Q: The target is cysteine-rich repeat secretory protein 26 from Arabidopsis thaliana, possibly just one domain of it: QNVTNDYLNHQCNNTQGRYTHGSTFEKNLNQVLHNISNLDLRYGYAYVSNVVAYKVSKDPNIVFVLLQCRGDSFGSKCHSCLSTAVSGLRERCPGNRGATIWYDQCLLEISSVDSEGRIHYKRMFYMQNPTNVTNDPKRFEDKRRDLLHKLMLEATKDSKENGAKGLLYAVGEMRIGRNKMYAMVQCTQDLWQTGCHVCLEWITQMKYGEFFYRKPGGRVCGRSCSFRYELYPFLRR

The starting design is a 67-residue minibinder: MSEDDIEVSIFLNGEFKKYKFIENDDDDQAILFFVYFLEEEKLEPGDIVTLIIIKGGEEETVEVEYD

Where does it sit?

A: Its helix 1 lies against the target helix carrying V198, E201, W202 and M206, while its strand 4 pairs with the target loop from R118 to R123. Residues numbered above 67 are always the target's. All structures and outcomes here are computer predictions of binding, with nothing measured.

Q: Each round mutates the best design so far, the reference. How does round 1 go, with L38->H, E65->M and Y66->Q?

A: It scores far below the start. Binder L38 and Y66 originally flank target Y121, and E65 forms a salt bridge with R118. The mutant cannot be placed reliably, so its contacts cannot show which mutation is responsible.

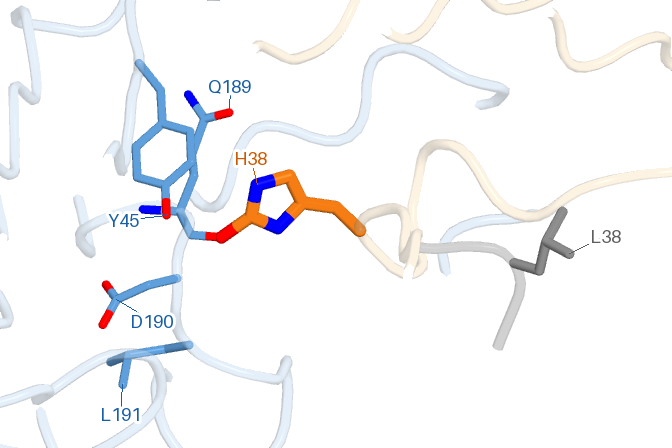
L38->H, with the old binder overlaid on the new pose, shows the old side chain in gray, the new in orange and target Y45, Q189, D190 and L191 in blue. These views use one predicted model apiece and draw its polar contacts as dashes; the text goes by what most predictions agree on, which may be fewer bonds.

Q: What about Y36->M, E60->N and D67->I in round 2?

A: This also lands far below. Binder position 36 leaves M206, position 60 loses its hydrogen bond to T194, and I67 touches R123 without the aspartate's salt bridge or its hydrogen bond to H120. Any of these losses could contribute.

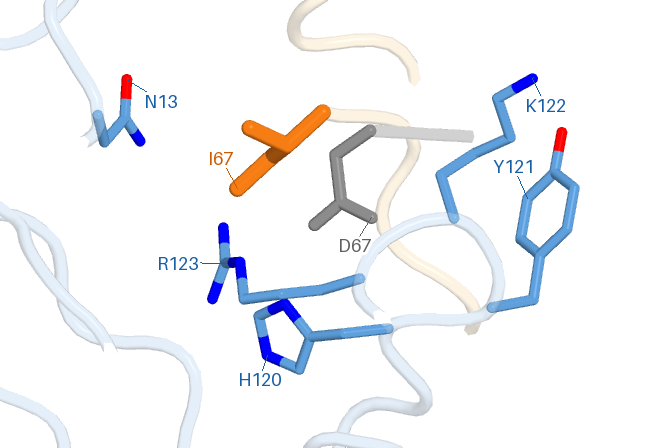
D67->I is shown with target N13 and H120 to R123.

Q: And E65->I alone in round 3?

A: It scores above the start and becomes the reference. The backbone hydrogen bonds to I119 and Y121 persist, while the side chain gives up the R118 salt bridge and rests against both R118 and H120. Isoleucine's added contact and preference for strands probably outweigh the lost charge pair.

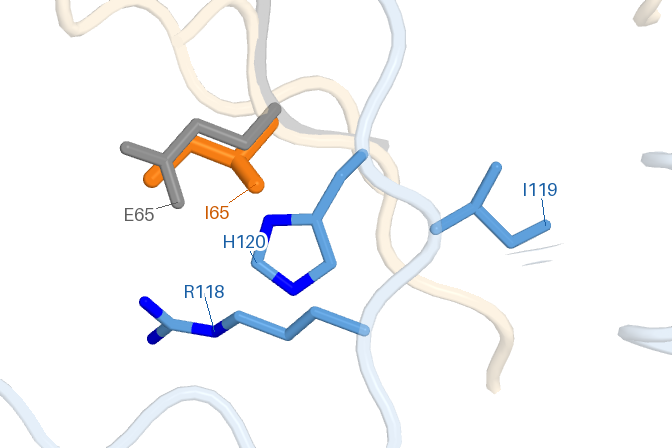
E65->I is shown with target R118, I119 and H120.

Q: What does V62->N do in round 4?

A: It scores about level, so the reference stays. On strand 4, valine's contact with T194 and G195 gives way to a hydrogen bond to the G195 backbone, apparently an even trade.

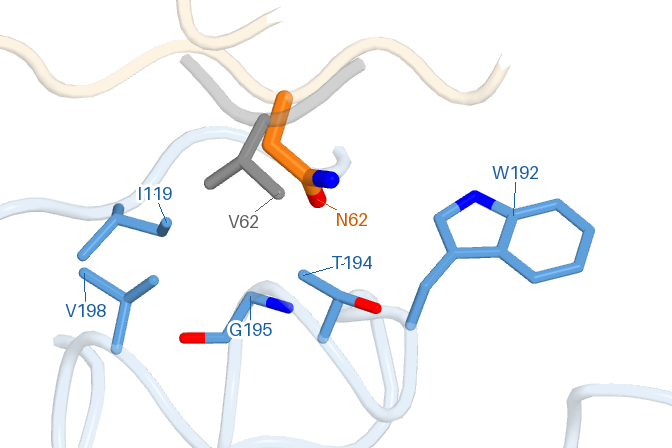
V62->N is shown with target I119, T194, G195 and V198.

Q: Round 5 is Y66->M. How does it fare?

A: Below the reference. Tyrosine lies against Y121 and K122, whereas methionine reaches only Y121, and binder L43 and V64 lose contact with that residue. The broad ring may help organize this corner.

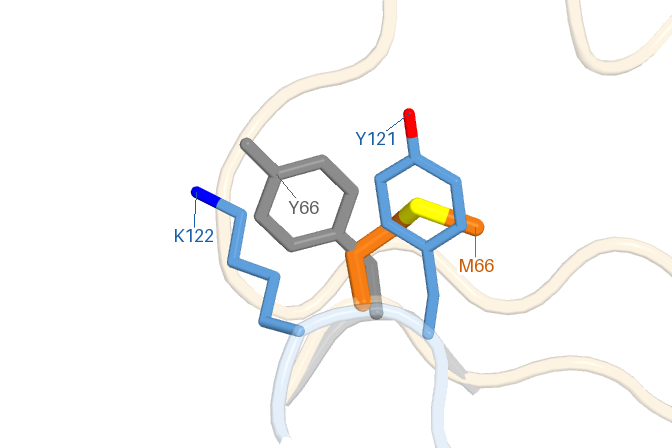
Y66->M is shown with target Y121 and K122.

Q: And V35->I, E39->F and V64->M in round 6?

A: Together they score far below. Binder positions 35 and 39 keep W202 but shift from M206 to Q205, while M64 retains valine's partners, I119 and Y121. The helix may sit less well, though no single mutation can be blamed.

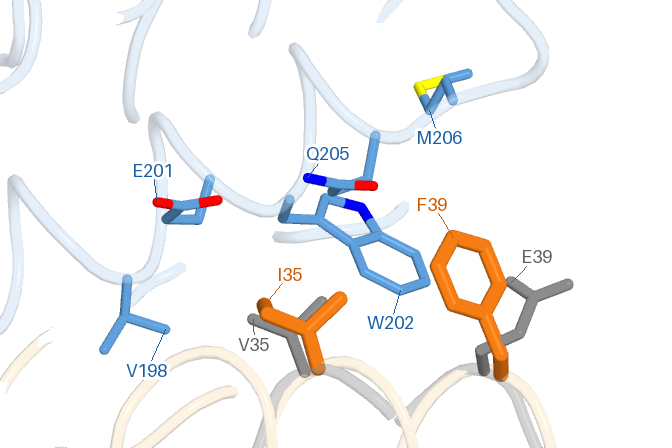
V35->I and E39->F are shown with target E201, W202, Q205 and M206.

Q: What happens with V64->F in round 7?

A: The design falls far below the reference. The ring keeps I119 but leaves Y121 for V198 and W202, and binder L38 loses W202. This suggests that a bulky strand residue intrudes on space the binder helix needs.

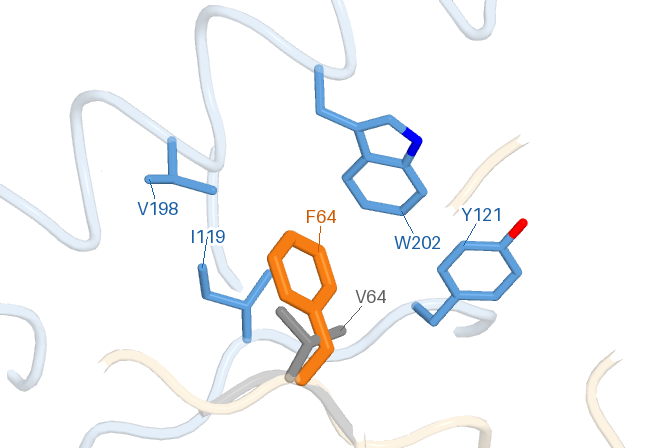
V64->F is shown with target I119, Y121, V198 and W202.

Q: Round 8 combines T61->S, V64->I and I65->E. What is the result?

A: It scores far below. Binder position 61 has no lasting contact either way, I64 keeps valine's partners, and E65 regains the R118 salt bridge but loses H120. Undoing round 3 probably costs something, and binder L38 again loses W202, hinting at crowding from position 64.

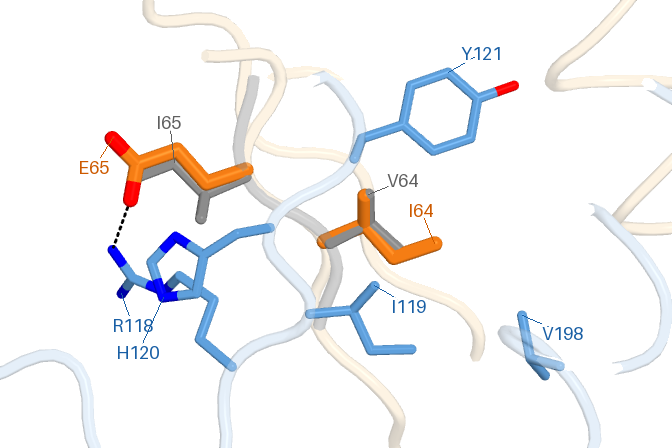
I65->E and V64->I are shown with target R118 to Y121 and V198.

Q: How about I53->T in round 9?

A: That one scores below the reference. On strand 3, isoleucine only grazes T194 and threonine has no lasting contact, so direct contacts explain little. A polar residue here might unsettle the binder's own fold.

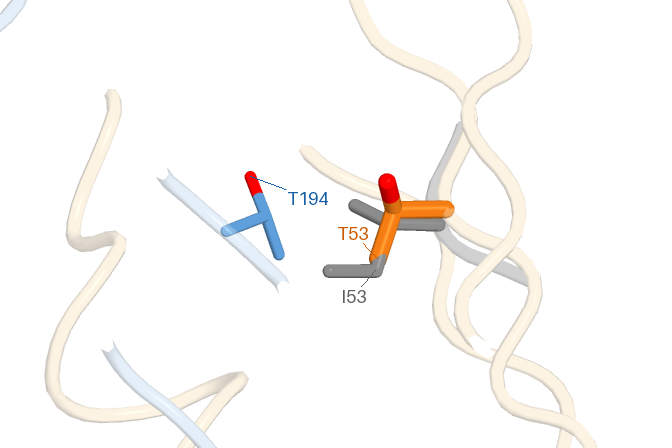
I53->T is shown with target T194.

Q: And V35->M, L51->I and D67->E in round 10?

A: They come out about even. Binder M35 keeps W202 and M206 but loses E201, and position 51 loses a faint touch on V198. E67 preserves the H120 hydrogen bond and R123 salt bridge, perhaps explaining why it is tolerated despite approaching negatively charged E109.

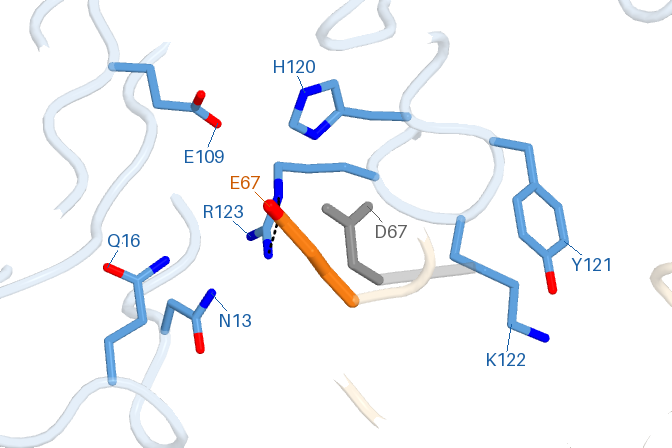
D67->E is shown with target E109, H120 and R123.

Q: What comes of D28->E, E40->N and I65->E in round 11?

A: There is no clear change. Binder D28 only brushes the target, whereas E28 hydrogen-bonds to H149, though near the like charge of E201. Position 40 stays out of contact, and E65 pairs with R118 again. The new hydrogen bond may offset losing isoleucine.

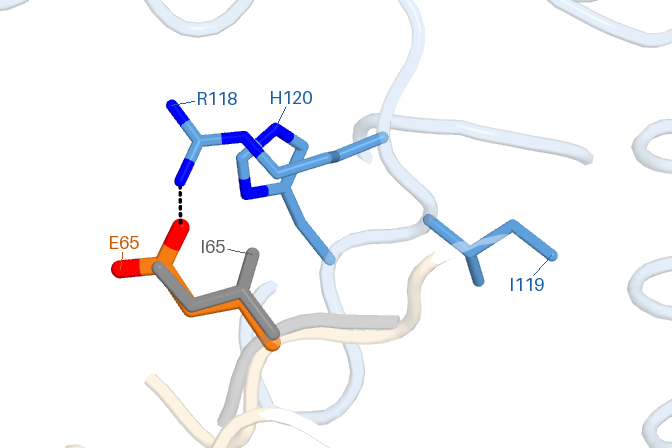
I65->E is shown with target R118, I119 and H120.

Q: Round 12 brings E39->V, Y66->Q and D67->W. How do they do?

A: They score far below, with no dependable placement on the target. The replaced residues contact W202, M206 and the stretch from H120 to R123. Both designs that cannot be placed contain Y66->Q, which casts suspicion on it without isolating it.

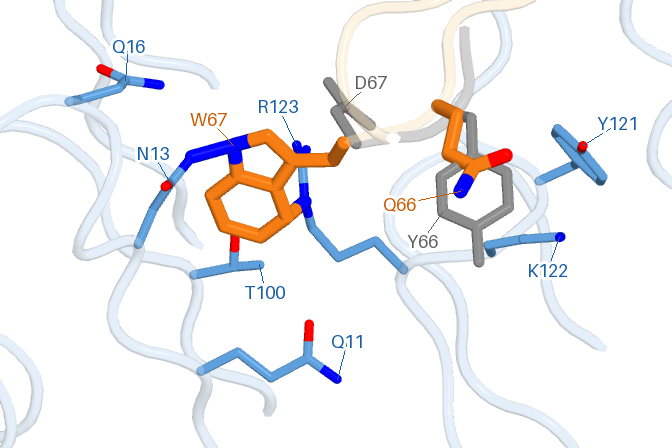
D67->W and Y66->Q are shown with target N13, Y121, K122 and R123.

Q: What about D28->R, V35->L and Y36->D in round 13?

A: This set scores above the reference and is carried forward alongside I65. Where binder D28 hardly reaches the target, R28 meets H149 and forms a salt bridge with E201. L35 keeps valine's partners, and D36 largely withdraws from M206. The new charge pair is a plausible cause, but the gain belongs to the trio.

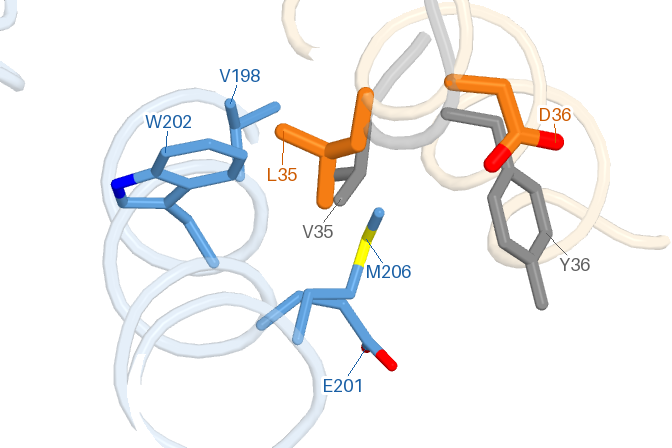
V35->L and Y36->D are shown with target V198, E201, W202 and M206.

Q: And L35->W in round 14?

A: It edges slightly above and becomes the reference. Leucine touches E201, W202 and M206; tryptophan keeps W202, reaches Y121 and V198, and hydrogen-bonds to the V198 backbone. Its large ring and NH donor seem to suit the space between the target's helix and loop.

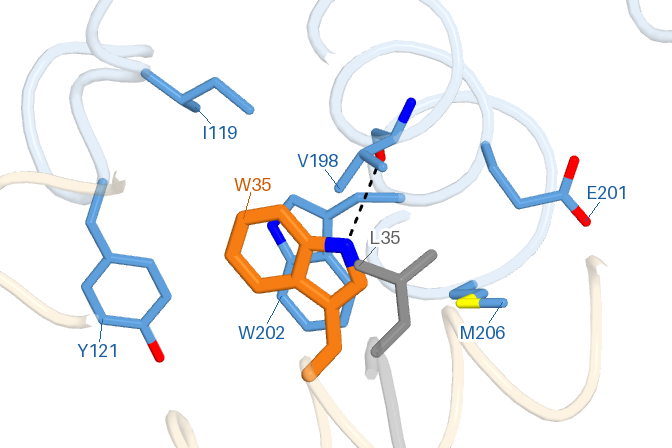
L35->W is shown with target Y121, V198, E201, W202 and M206.

Q: What does E23->K do in round 15?

A: It scores about the same. Neither side chain in this binder loop holds a target contact, which probably explains why reversing the charge matters little.

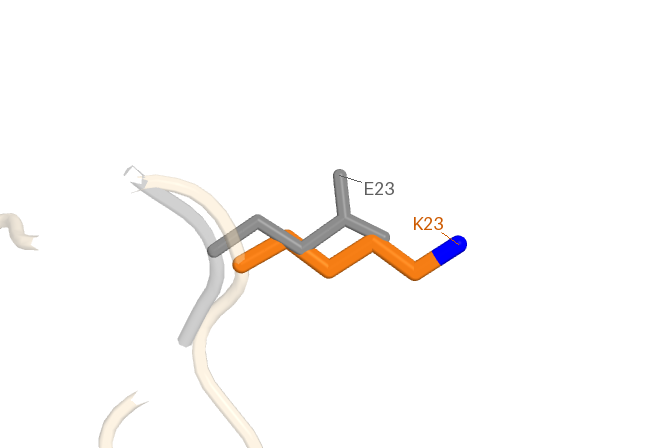
E23->K is shown with no target residue near enough to draw.

Q: How do D4->N, D26->T and P45->D fare in round 16?

A: Roughly level with the reference. All lie in binder loops, and only position 45 meets the target, exchanging contact with target T15 for a salt bridge to K122.

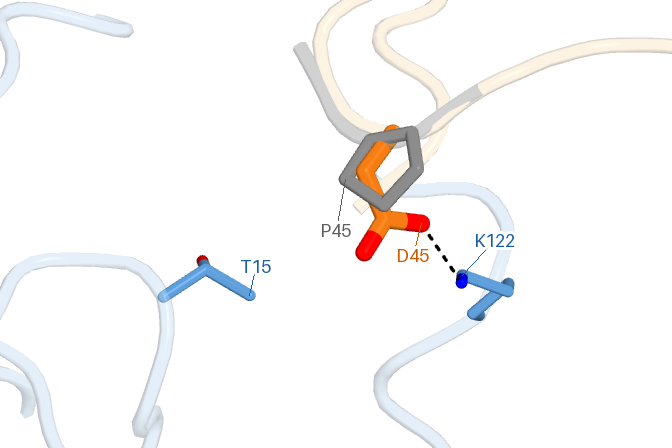
P45->D is shown with target T15 and K122.

Q: And E40->K in round 17?

A: The result is essentially unchanged. Although on binder helix 1, position 40 makes no lasting target contact with either charge.

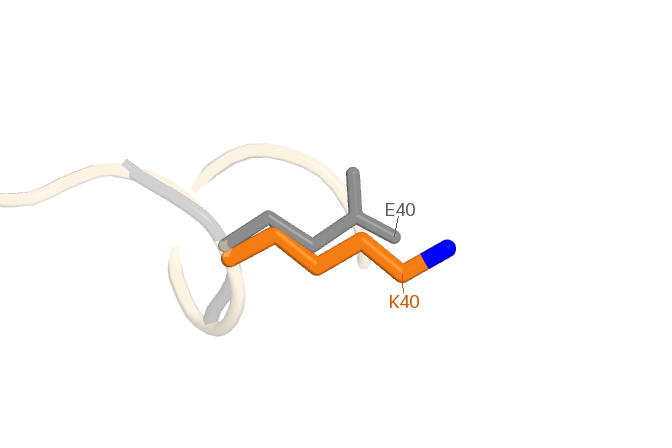
E40->K is shown without any nearby target residue.

Q: What about P45->D alone in round 18?

A: It scores about level and is not kept. The K122 salt bridge again replaces contact with target T15. An exposed charge pair competes with water, which may limit its value.

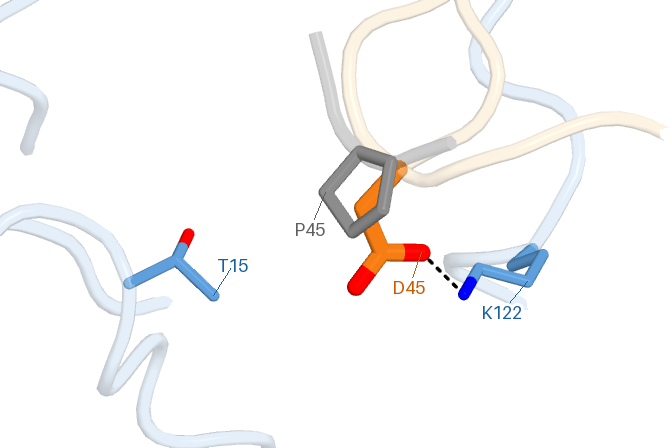
P45->D on its own is shown beside target T15 and K122.

Q: Which design is best overall?

A: The one from round 14, whose predicted binding scores far above the start, with a confidently modelled interface. It carries D28->R, V35->W, Y36->D and E65->I: MSEDDIEVSIFLNGEFKKYKFIENDDDRQAILFFWDFLEEEKLEPGDIVTLIIIKGGEEETVEVIYD

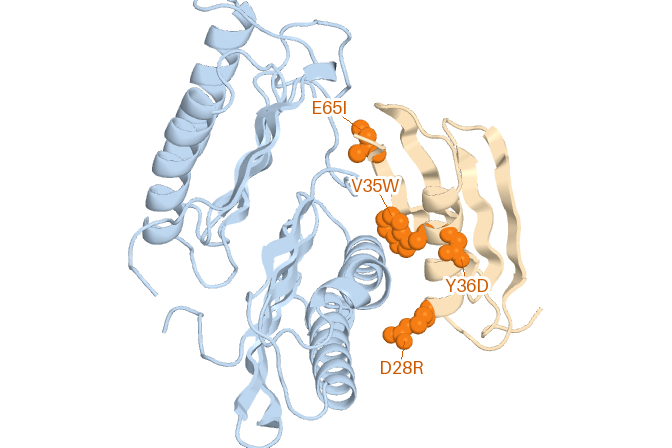
The whole final complex shows the target in pale blue and the binder in pale orange, with side chains changed from the start as orange spheres.

Q: What does this target want from a binder?

A: The predictions favor a helix and a strand working together. On the binder helix, they favor tryptophan at 35 among Y121, V198 and W202, with hydrophobic I31, F34 and L38 alongside. Arginine at 28 opposite E201 also looks suitable, although its effect is never isolated.

Along the binder strand, they favor backbone pairing with I119 and Y121, a compact valine at 64, isoleucine at 65 and tyrosine at 66, probably followed by an acidic residue at 67 for H120 and R123. They argue against enlarging 64, removing the ring at 66 or putting threonine at 53, and show no clear gain from charge changes at 23, 40 or 45.